Substitutions in an antibody Fv modelled against nitrite reductase small subunit

Target, the nitrite reductase small subunit from Sphingobacterium (residues carry no prefix): MLQWYQVDKTSSYQINQIYEVKAGNHRICIVHDDSGWRAFSRKCPHAGASFVTGWCEGEDLVCSYHRHRFNLNTGKGCSVQGNFIKIYPTRVEDSVLFVGIETSRSFFTQLFK

Starting Fv (heavy chain H: and light chain L:, each numbered sequentially): VH: QVHLQQSGAELMKPGASVKISCKATGYNVILYKMEWVKQRPGHGLEWLGEIFPKAGTIHYNEKFKGKATFTTDTSSNTAYMQLSSLTSEDSAVYYCSRQTMRSPLAYWGQGTSVTVSS VL: DIVMTQATPSIPVTPGESVSISCRSNKSLLNSYGNNRLYWFLQRPGQSPRLLIFRASNRASGVPDRFSGSGSGTAFTLRISRVEAADVGIYFCLQSLELPYTFGAGTKLELK

In silico complex, binder last:
Amino acid sequence: MLQWYQVDKTSSYQINQIYEVKAGNHRICIVHDDSGWRAFSRKCPHAGASFVTGWCEGEDLVCSYHRHRFNLNTGKGCSVQGNFIKIYPTRVEDSVLFVGIETSRSFFTQLFK
Amino acid sequence: QVHLQQSGAELMKPGASVKISCKATGYNVILYKMEWVKQRPGHGLEWLGEIFPKAGTIHYNEKFKGKATFTTDTSSNTAYMQLSSLTSEDSAVYYCSRQTMRSPLAYWGQGTSVTVSS
Amino acid sequence: DIVMTQATPSIPVTPGESVSISCRSNKSLLNSYGNNRLYWFLQRPGQSPRLLIFRASNRASGVPDRFSGSGSGTAFTLRISRVEAADVGIYFCLQSLELPYTFGAGTKLELK
């Protein structure tokens, strides 16, 4: 199920700057420009570097370590290995940014603890 | 609001050099690609290249490599294009333009007319 | 370099008509992510170009819904329903699949 987490006021973030933030207990990255907000997984899957040191070129997220690229709409990497990153939906309500993250709740798991 | 304000029209002699400014307001010039476009009457639009200070990259259209040089000045939040060894072929309107995550060339300066006398 | 062709240099129109403008490329503009790297611009007389359509079919902010883009691969169309006097100008397509980015020669929309 998709759960929405509050991040912070939209005014806290400079345009086209990548930030590492908390959404609930999830650590993720965000960026925005005049075309909208993007939220995605924090670490580059190739070398584990944080995307906070990276940048965006059009629709591509670029990892500062080795310049690996990922599409901000699909999360698909350009490498032949087919690496992916998670892309999270965003919304803004009353000038506050929210990020949607799929969570799994198992009623049976709780019963057998 | 994003705004790109270019320097004024230039009347130049052949063989001279000219430097066109593009002052950005509403964002930090380091954080986006700045692109440059040439428009001659009857010749449409030609992409000259781009500079992206955050990535440390510059790409020139090979047709204009050696003719155009791109720089930025972070203290004034201004991009520049220099045209060298001017000829009548360089007489045109030149635009700076900023990309967005969705599109190249999304915001445009007002254009700078360069006229090279014969 | 990718060649962009707008076969029709000028289209005379009467306000209220619908019009289609064609753009073709000599190479598919569909990138590895499934997006067509094709964009439409309008340059009104005496003005800078303005982005109308991004990625072949998406309207830019503030563009009326009477503008629509369609097509994929090598053939693209900009449709303007119920043309208004303010729509007069030159329409350019642009590809951004490969450097250098390249424009079509333009299609001028003019009043009869």

All structures and binding outcomes below are computed predictions, with no experimental measurement behind them.

Mutant 1. H:M101W replaced a methionine in CDR-H3 with a larger, aromatic residue. The starting design, which served as the current lead, could not be placed reliably on the target, so H:Met101 had no assignable contacts. The variant was predicted to bind less tightly than the lead and was dropped. Its position was also uncertain, leaving no structural explanation for the decline.

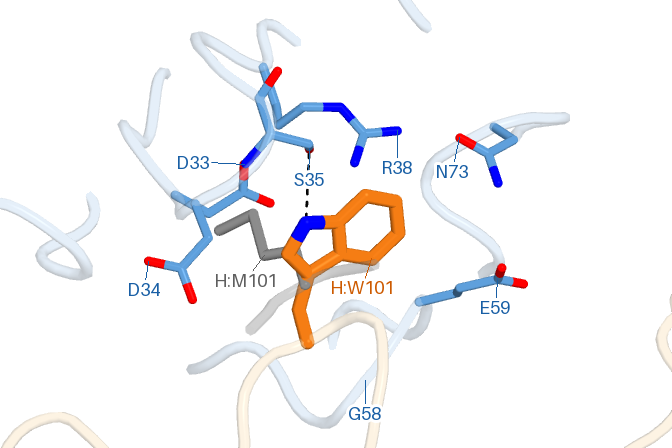
H:M101W near target Asp33, Arg38 and Gly58, with the old side chain in gray, the new one in orange and target residues in blue. Here and below, any dashes link polar atoms that lie close in one sampled model; some don't hold up in repeat predictions, and the text doesn't count them.

Mutant 2. H:K54Y+M101N exchanged a CDR-H2 lysine for tyrosine and put a short amide in CDR-H3. Neither original residue had a known partner. The computed consequence was weakened binding. The model again settled on no dependable arrangement, and the effects of the two substitutions could not be separated.

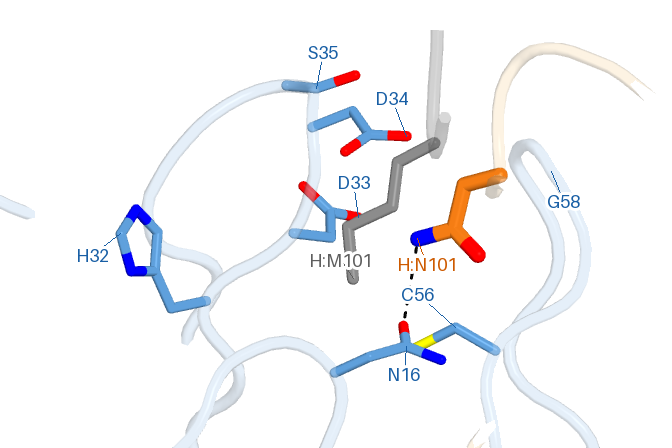
H:M101N with target Asn16, His32, Asp33 and Cys56.

Mutant 3. H:K33Y+K54I removed positive charges from CDR-H1 and CDR-H2, at positions whose contacts were undefined. The pair weakened predicted binding to the target. Neither the tyrosine nor the isoleucine could be located on the target with confidence, and the starting design remained the current lead.

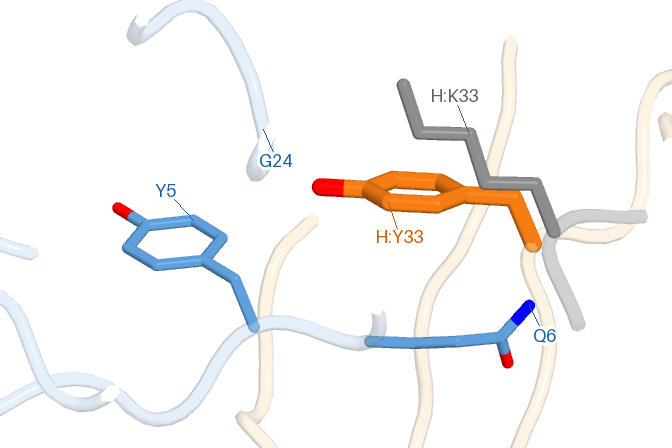
H:K33Y with target Tyr5, Gln6 and Gly24, the earlier binder superposed on the mutant's pose.

Mutant 4. H:L31N+K54F made a CDR-H1 position polar and a CDR-H2 position aromatic; the original residues had no established contacts. With both present, the binder's hold was expected to loosen. The binding mode was still unresolved. Tyrosine, isoleucine and phenylalanine had now each replaced H:Lys54 without benefit, although always alongside another substitution.

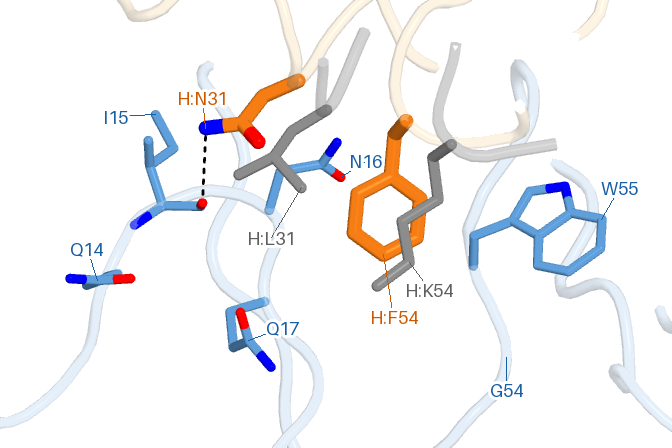
H:L31N+K54F with target Asn16, Gln17, Gly54 and Trp55.

Mutant 5. L:Y33R+R55K added a positive charge to CDR-L1 and exchanged one basic residue for another in CDR-L2. No partner could be assigned to either L:Tyr33 or L:Arg55. Compared with the current lead, the pair produced much tighter predicted binding, and both substitutions were carried forward. The complex now had a well-defined geometry. L:Arg33 formed a salt bridge with Asp60 and lay against Asn71, while L:Lys55 formed a salt bridge with Glu59. These adjacent acidic residues offer a natural anchor for basic side chains, which probably helped to fix the orientation of the Fv. This mutant alone did not show which substitution mattered more.

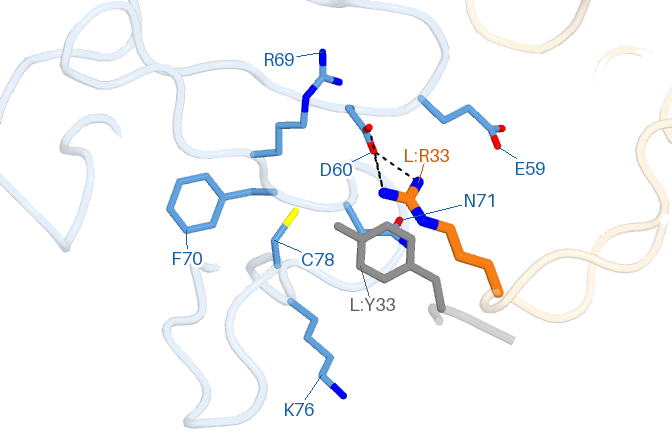
L:Y33R with target Glu59, Asp60 and Asn71.

Mutant 6. H:Y32F+L:R33Y removed the hydroxyl from a CDR-H1 tyrosine that rested on Ile15 and Asn16, and reverted the arginine that contacted Asp60 and Asn71. The variant was predicted to bind about as tightly as the current lead, which was retained. H:Phe32 kept the same neighbours. L:Tyr33 hydrogen-bonded to Asp60 and lay against Glu59, Asp60 and Asn71. Elsewhere, H:Thr100 and H:Arg102 gained hydrogen bonds to Asp34 and Ser35, respectively, while H:Met101 lost its contact with Val31 and its backbone hydrogen bond to Asp33. A neutral hydrogen-bond donor could apparently stand in for the salt bridge to Asp60. This suggested that L:R55K had contributed substantially to the earlier gain, although the heavy-chain changes may have masked a cost.

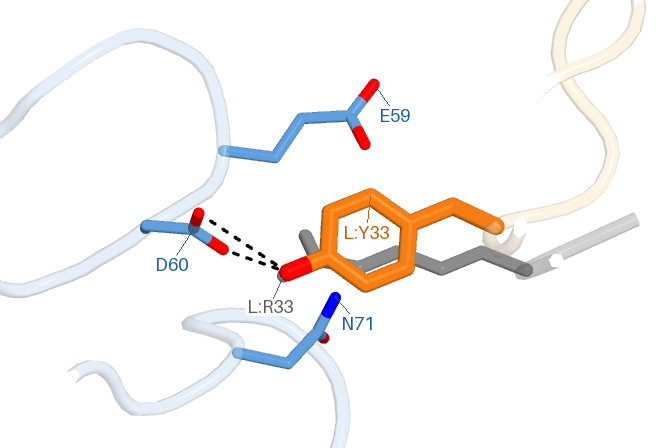
L:R33Y with target Glu59, Asp60 and Asn71.

Mutant 7. H:M101W was tested again, now with both light-chain substitutions in place. H:Met101 lay against Val31, Asp33, Cys56 and Gly58, and its backbone hydrogen-bonded to Asp33. The computed consequence was strengthened binding, and the mutant became the current lead. H:Trp101 preserved those contacts and extended them to His32, Arg38 and Leu72. It also hydrogen-bonded to Asn16 and formed a backbone-to-backbone hydrogen bond with Glu59. The broad, rigid indole probably covered this largely strand-built surface more completely than the slender methionine. The same substitution had been unfavorable in mutant 1, so its benefit appeared to depend on the light chain first establishing the orientation.

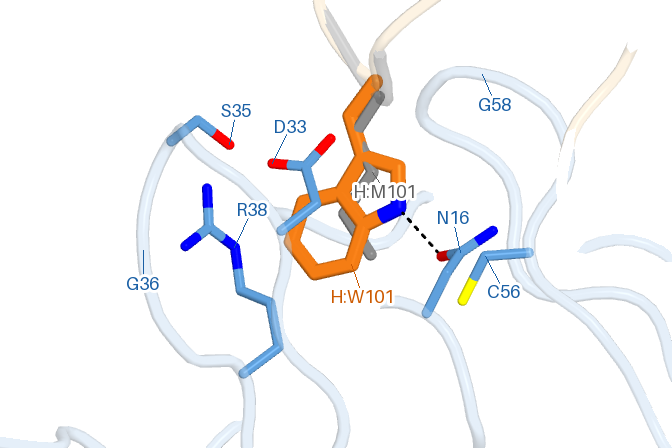
H:M101W with target Asn16, Asp33, Arg38, Cys56 and Gly58.

Mutant 8. H:Y32Q+P53A altered CDR-H1 and CDR-H2. H:Tyr32 rested on Ile15 and Asn16 and hydrogen-bonded to Asp33, whereas H:Pro53 made no consistent contact. The pair strengthened predicted binding and was carried forward. H:Gln32 only grazed Asn16 and Cys56, and H:Ala53 still had no regular partner. H:Arg98 gained a hydrogen bond to Asn16, while H:Trp101 and the H:Leu31 backbone lost theirs; the tryptophan also lost contact with Leu72. These contacts did not readily explain the gain. Removing a bulky ring or a constraining proline may have let the loops settle more comfortably, but neither substitution was tested alone.

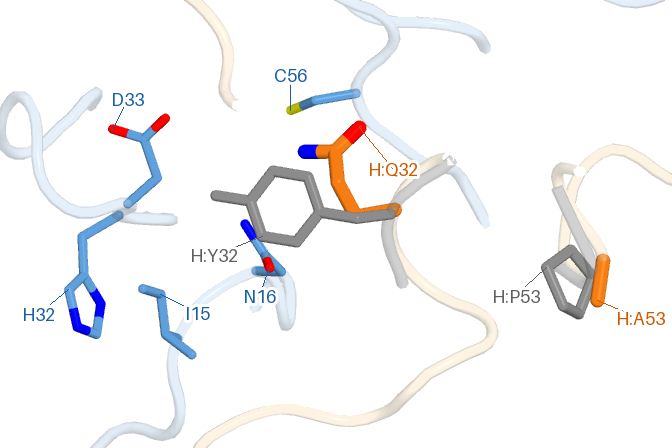
H:Y32Q+P53A with target Ile15, Asn16, Asp33 and Cys56.

Mutant 9. H:K33N+W101R changed two residues with extensive contacts. H:Lys33 in CDR-H1 lay against Glu57 and formed a salt bridge with it, and H:Trp101 covered the surface spanning Val31, His32, Asp33, Arg38, Cys56 and Gly58. With these substitutions, the binder's hold was expected to loosen sharply. The mutant could no longer be placed reliably and was discarded. Asparagine is shorter than lysine and cannot form a salt bridge, while arginine would replace the indole surface with a positive charge near Arg38. Either change could have accounted for the loss.

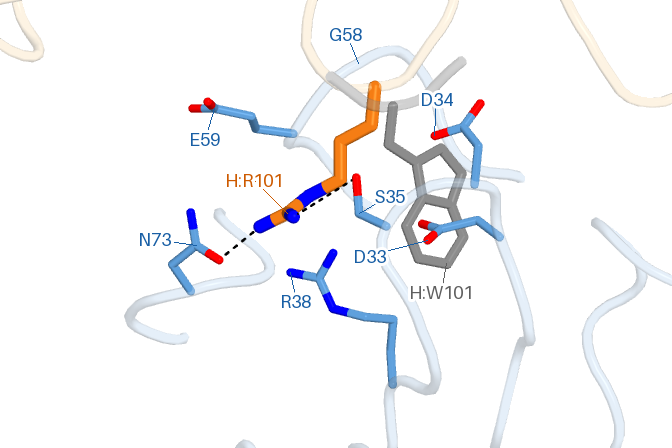
H:W101R with target Asp33, Arg38, Gly58 and Glu59.

Mutant 10. H:G26L+K54H replaced a CDR-H1 glycine that brushed Ile15 and a CDR-H2 lysine that lay against Trp55. Relative to the current lead, the pair produced much looser predicted binding, and no dependable binding mode remained. The long aliphatic stem of lysine may suit the Trp55 ring better than histidine does. Alternatively, leucine may have disturbed a backbone conformation that required glycine. Neither substitution was kept.

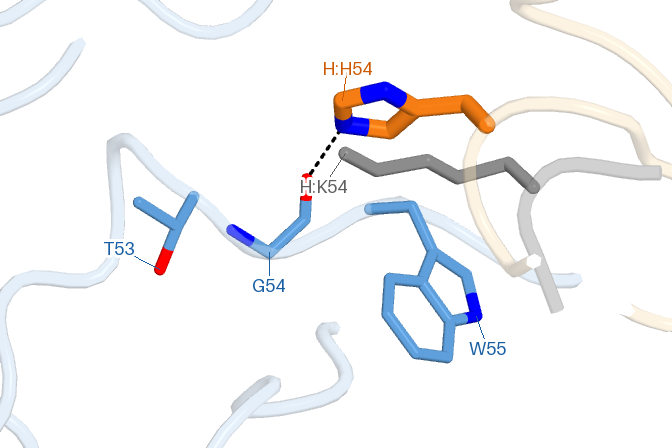
H:K54H with target Thr53, Gly54 and Trp55.

Mutant 11. H:Y27W+L:R33G enlarged a CDR-H1 tyrosine in marginal contact with Ile15 and Asn16, and removed the side chain that formed a salt bridge with Asp60. The variant was predicted to bind less tightly than the current lead. H:Trp27 only skimmed Ile15, and L:Gly33 made no lasting contact. Unlike the tyrosine in mutant 6, glycine offered Asp60 no substitute interaction. This was a plausible cause of the decline, although the tryptophan may also have contributed.

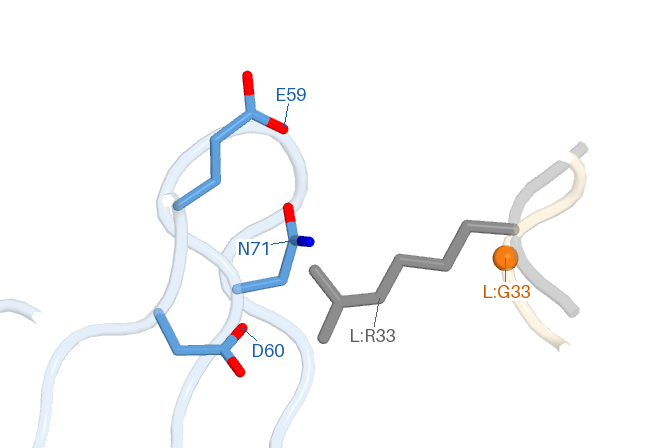
L:R33G with target Glu59, Asp60 and Asn71.

Mutant 12. H:A55N+L:R33L combined substitutions in CDR-H2 and CDR-L1. H:Ala55 sat against Trp55 with its backbone hydrogen-bonded to Arg67, and L:Arg33 paired with Asp60. The computed consequence was greatly weakened binding, and the lead was unchanged. The mutant's position on the target was indeterminate. Leucine cannot hydrogen-bond to a carboxylate through its side chain, and asparagine may have crowded the close approach to Trp55 and Arg67. Their separate costs were unknown.

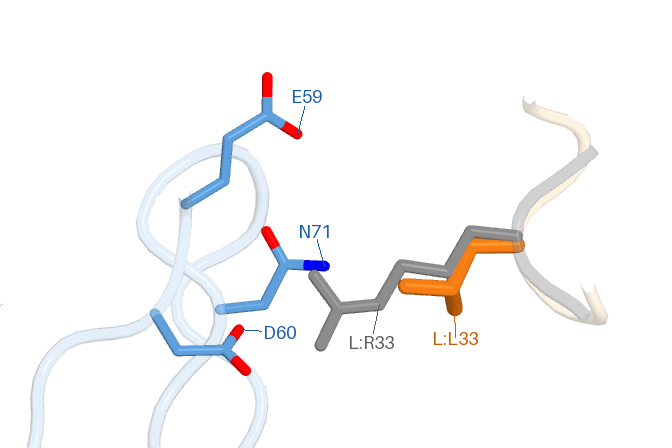
L:R33L with target Glu59, Asp60 and Asn71, the mutant superposed on the earlier design's pose.

Mutant 13. H:Y27D+L:K55H put an acidic residue in place of the tyrosine bordering Ile15 and Asn16, and histidine in place of the lysine paired with Glu59. The combination greatly weakened predicted binding and was not retained. The Fv adopted a different pose, in which neither new residue contacted the target consistently. Histidine is shorter than lysine and mostly uncharged at neutral pH, so it probably failed to hold Glu59. That reading agreed with mutants 5 and 6, but an effect of H:Asp27 could not be excluded.

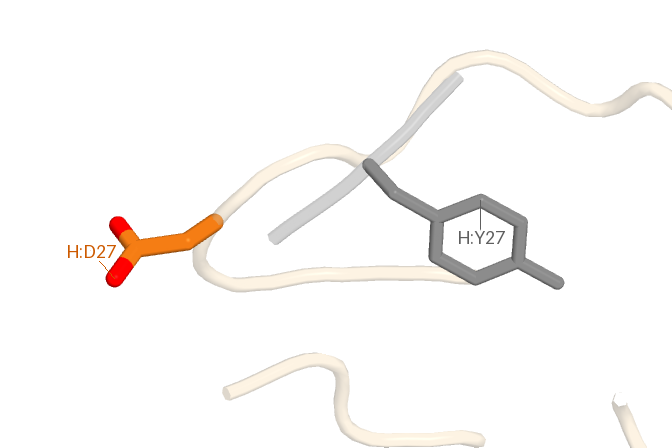
H:Y27D, with the earlier binder superposed on the mutant's pose and no target residue near enough to be drawn.

Mutant 14. H:Q99D+R102I changed CDR-H3 on both sides of the tryptophan. H:Gln99 made only light contact with Gly58, and H:Arg102 lay against Ser35. With both substitutions present, the binder's hold was expected to tighten, and this mutant became the current lead. H:Asp99 had no persistent target contact, and H:Ile102 kept the contact with Ser35, so no new interaction explained the improvement. The arginine had formed no salt bridge, and a compact, branched side chain may have filled its place at a lower cost in desolvation and flexibility. The aspartate might equally have acted through the shape of the loop.

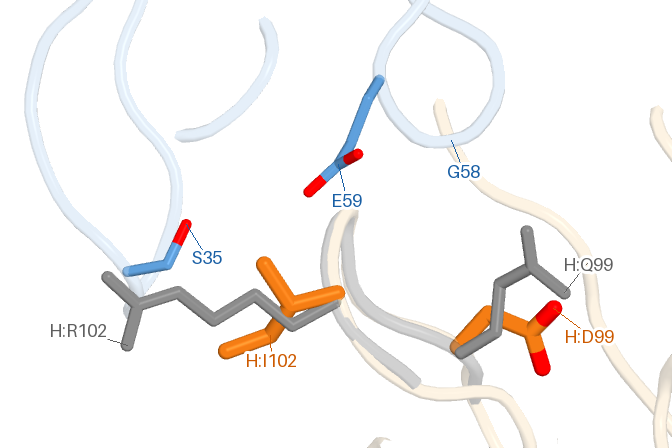
H:Q99D+R102I with target Ser35, Gly58 and Glu59.

Mutant 15. H:F52Y+Y107S added a hydroxyl to the CDR-H2 phenylalanine lying across Trp55, Cys56 and Glu57. It also shortened the CDR-H3 tyrosine that rested on Asp34 and hydrogen-bonded to it. Compared with the current lead, the pair produced much looser predicted binding and was discarded. The model no longer gave a trustworthy complex. Serine retains a hydroxyl but probably could not reach Asp34, and the added hydroxyl on H:Tyr52 may not have fitted a closely packed site. The mutant did not distinguish between these explanations.

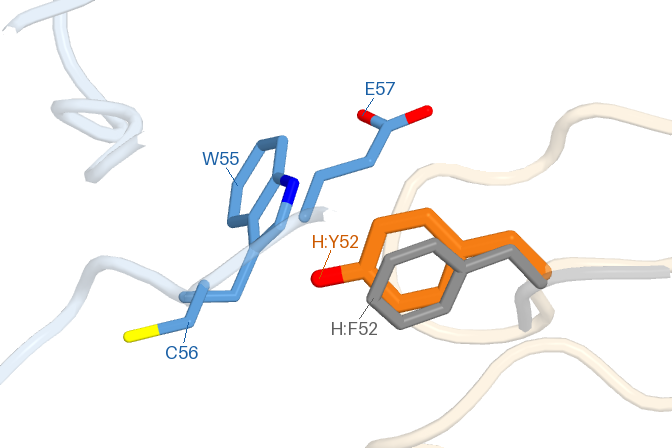
H:F52Y with target Trp55, Cys56 and Glu57, the mutant superposed on the earlier design's pose.

Mutant 16. H:Y27F+L:R33K made conservative changes to the tyrosine at the edge of Ile15 and Asn16 and to the arginine paired with Asp60. The variant was predicted to bind less tightly than the current lead. H:Phe27 made slight contact with Ile15, and L:Lys33 maintained the salt bridge to Asp60. However, the unchanged heavy-chain residue H:Lys33 lost both its packing and its salt bridge with Glu57. A small shift across the interface may therefore have caused the decline, though it could not be traced to either substitution.

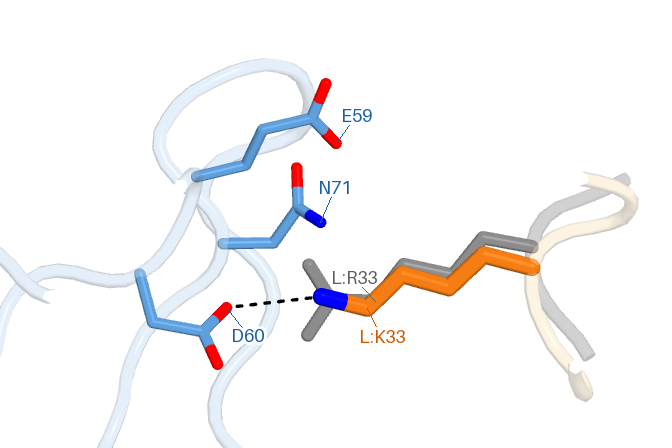
L:R33K with target Glu59, Asp60 and Asn71.

The best design overall was mutant 14, which carried H:Y32Q+P53A+Q99D+M101W+R102I and L:Y33R+R55K. It had a confidently modelled interface and was predicted to bind far more tightly than the starting Fv.

Final sequence: VH: QVHLQQSGAELMKPGASVKISCKATGYNVILQKMEWVKQRPGHGLEWLGEIFAKAGTIHYNEKFKGKATFTTDTSSNTAYMQLSSLTSEDSAVYYCSRDTWISPLAYWGQGTSVTVSS VL: DIVMTQATPSIPVTPGESVSISCRSNKSLLNSRGNNRLYWFLQRPGQSPRLLIFKASNRASGVPDRFSGSGSGTAFTLRISRVEAADVGIYFCLQSLELPYTFGAGTKLELK

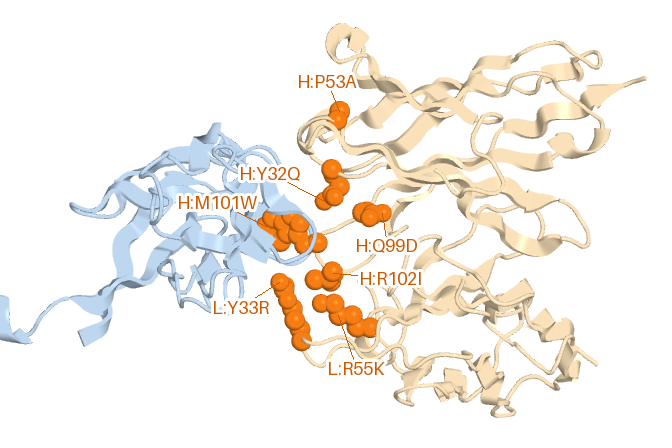
The whole final complex, with the target in pale blue, the binder in pale orange and side chains that differ from the start as orange spheres.

The predictions favored basic side chains facing the target's acidic stretch: H:Lys33 at Glu57, L:Lys55 at Glu59 and L:Arg33 at Asp60. Tyrosine, which could hydrogen-bond to Asp60, was tolerated at the last position in one background. Once the light chain was anchored, a large aromatic residue, H:Trp101, was preferred over the surface formed by Val31, His32, Asp33, Arg38, Cys56 and Gly58. This was the only gain isolated to a single substitution.

Around that core, the favored design met Trp55 with the ring of H:Phe52, the long H:Lys54 and the small H:Ala55, whose backbone bonded to Arg67. Asp34 was held by a salt bridge from H:Arg98 and a hydrogen bond from H:Tyr107. H:Arg98 also bonded to Asn16, H:Leu31 lay against Asn16 and Gln17, and H:Ile102 covered Ser35.

The predictions disfavored mutants that removed the charges facing Glu57 or Glu59, placed glycine, leucine or lysine opposite Asp60, exchanged H:Trp101 for arginine, shortened H:Tyr107, or altered the residues contacting Trp55. Replacing H:Gly26 or H:Tyr27 brought no benefit either. Because these substitutions were all made in pairs, each caution applies most firmly to the combination tested.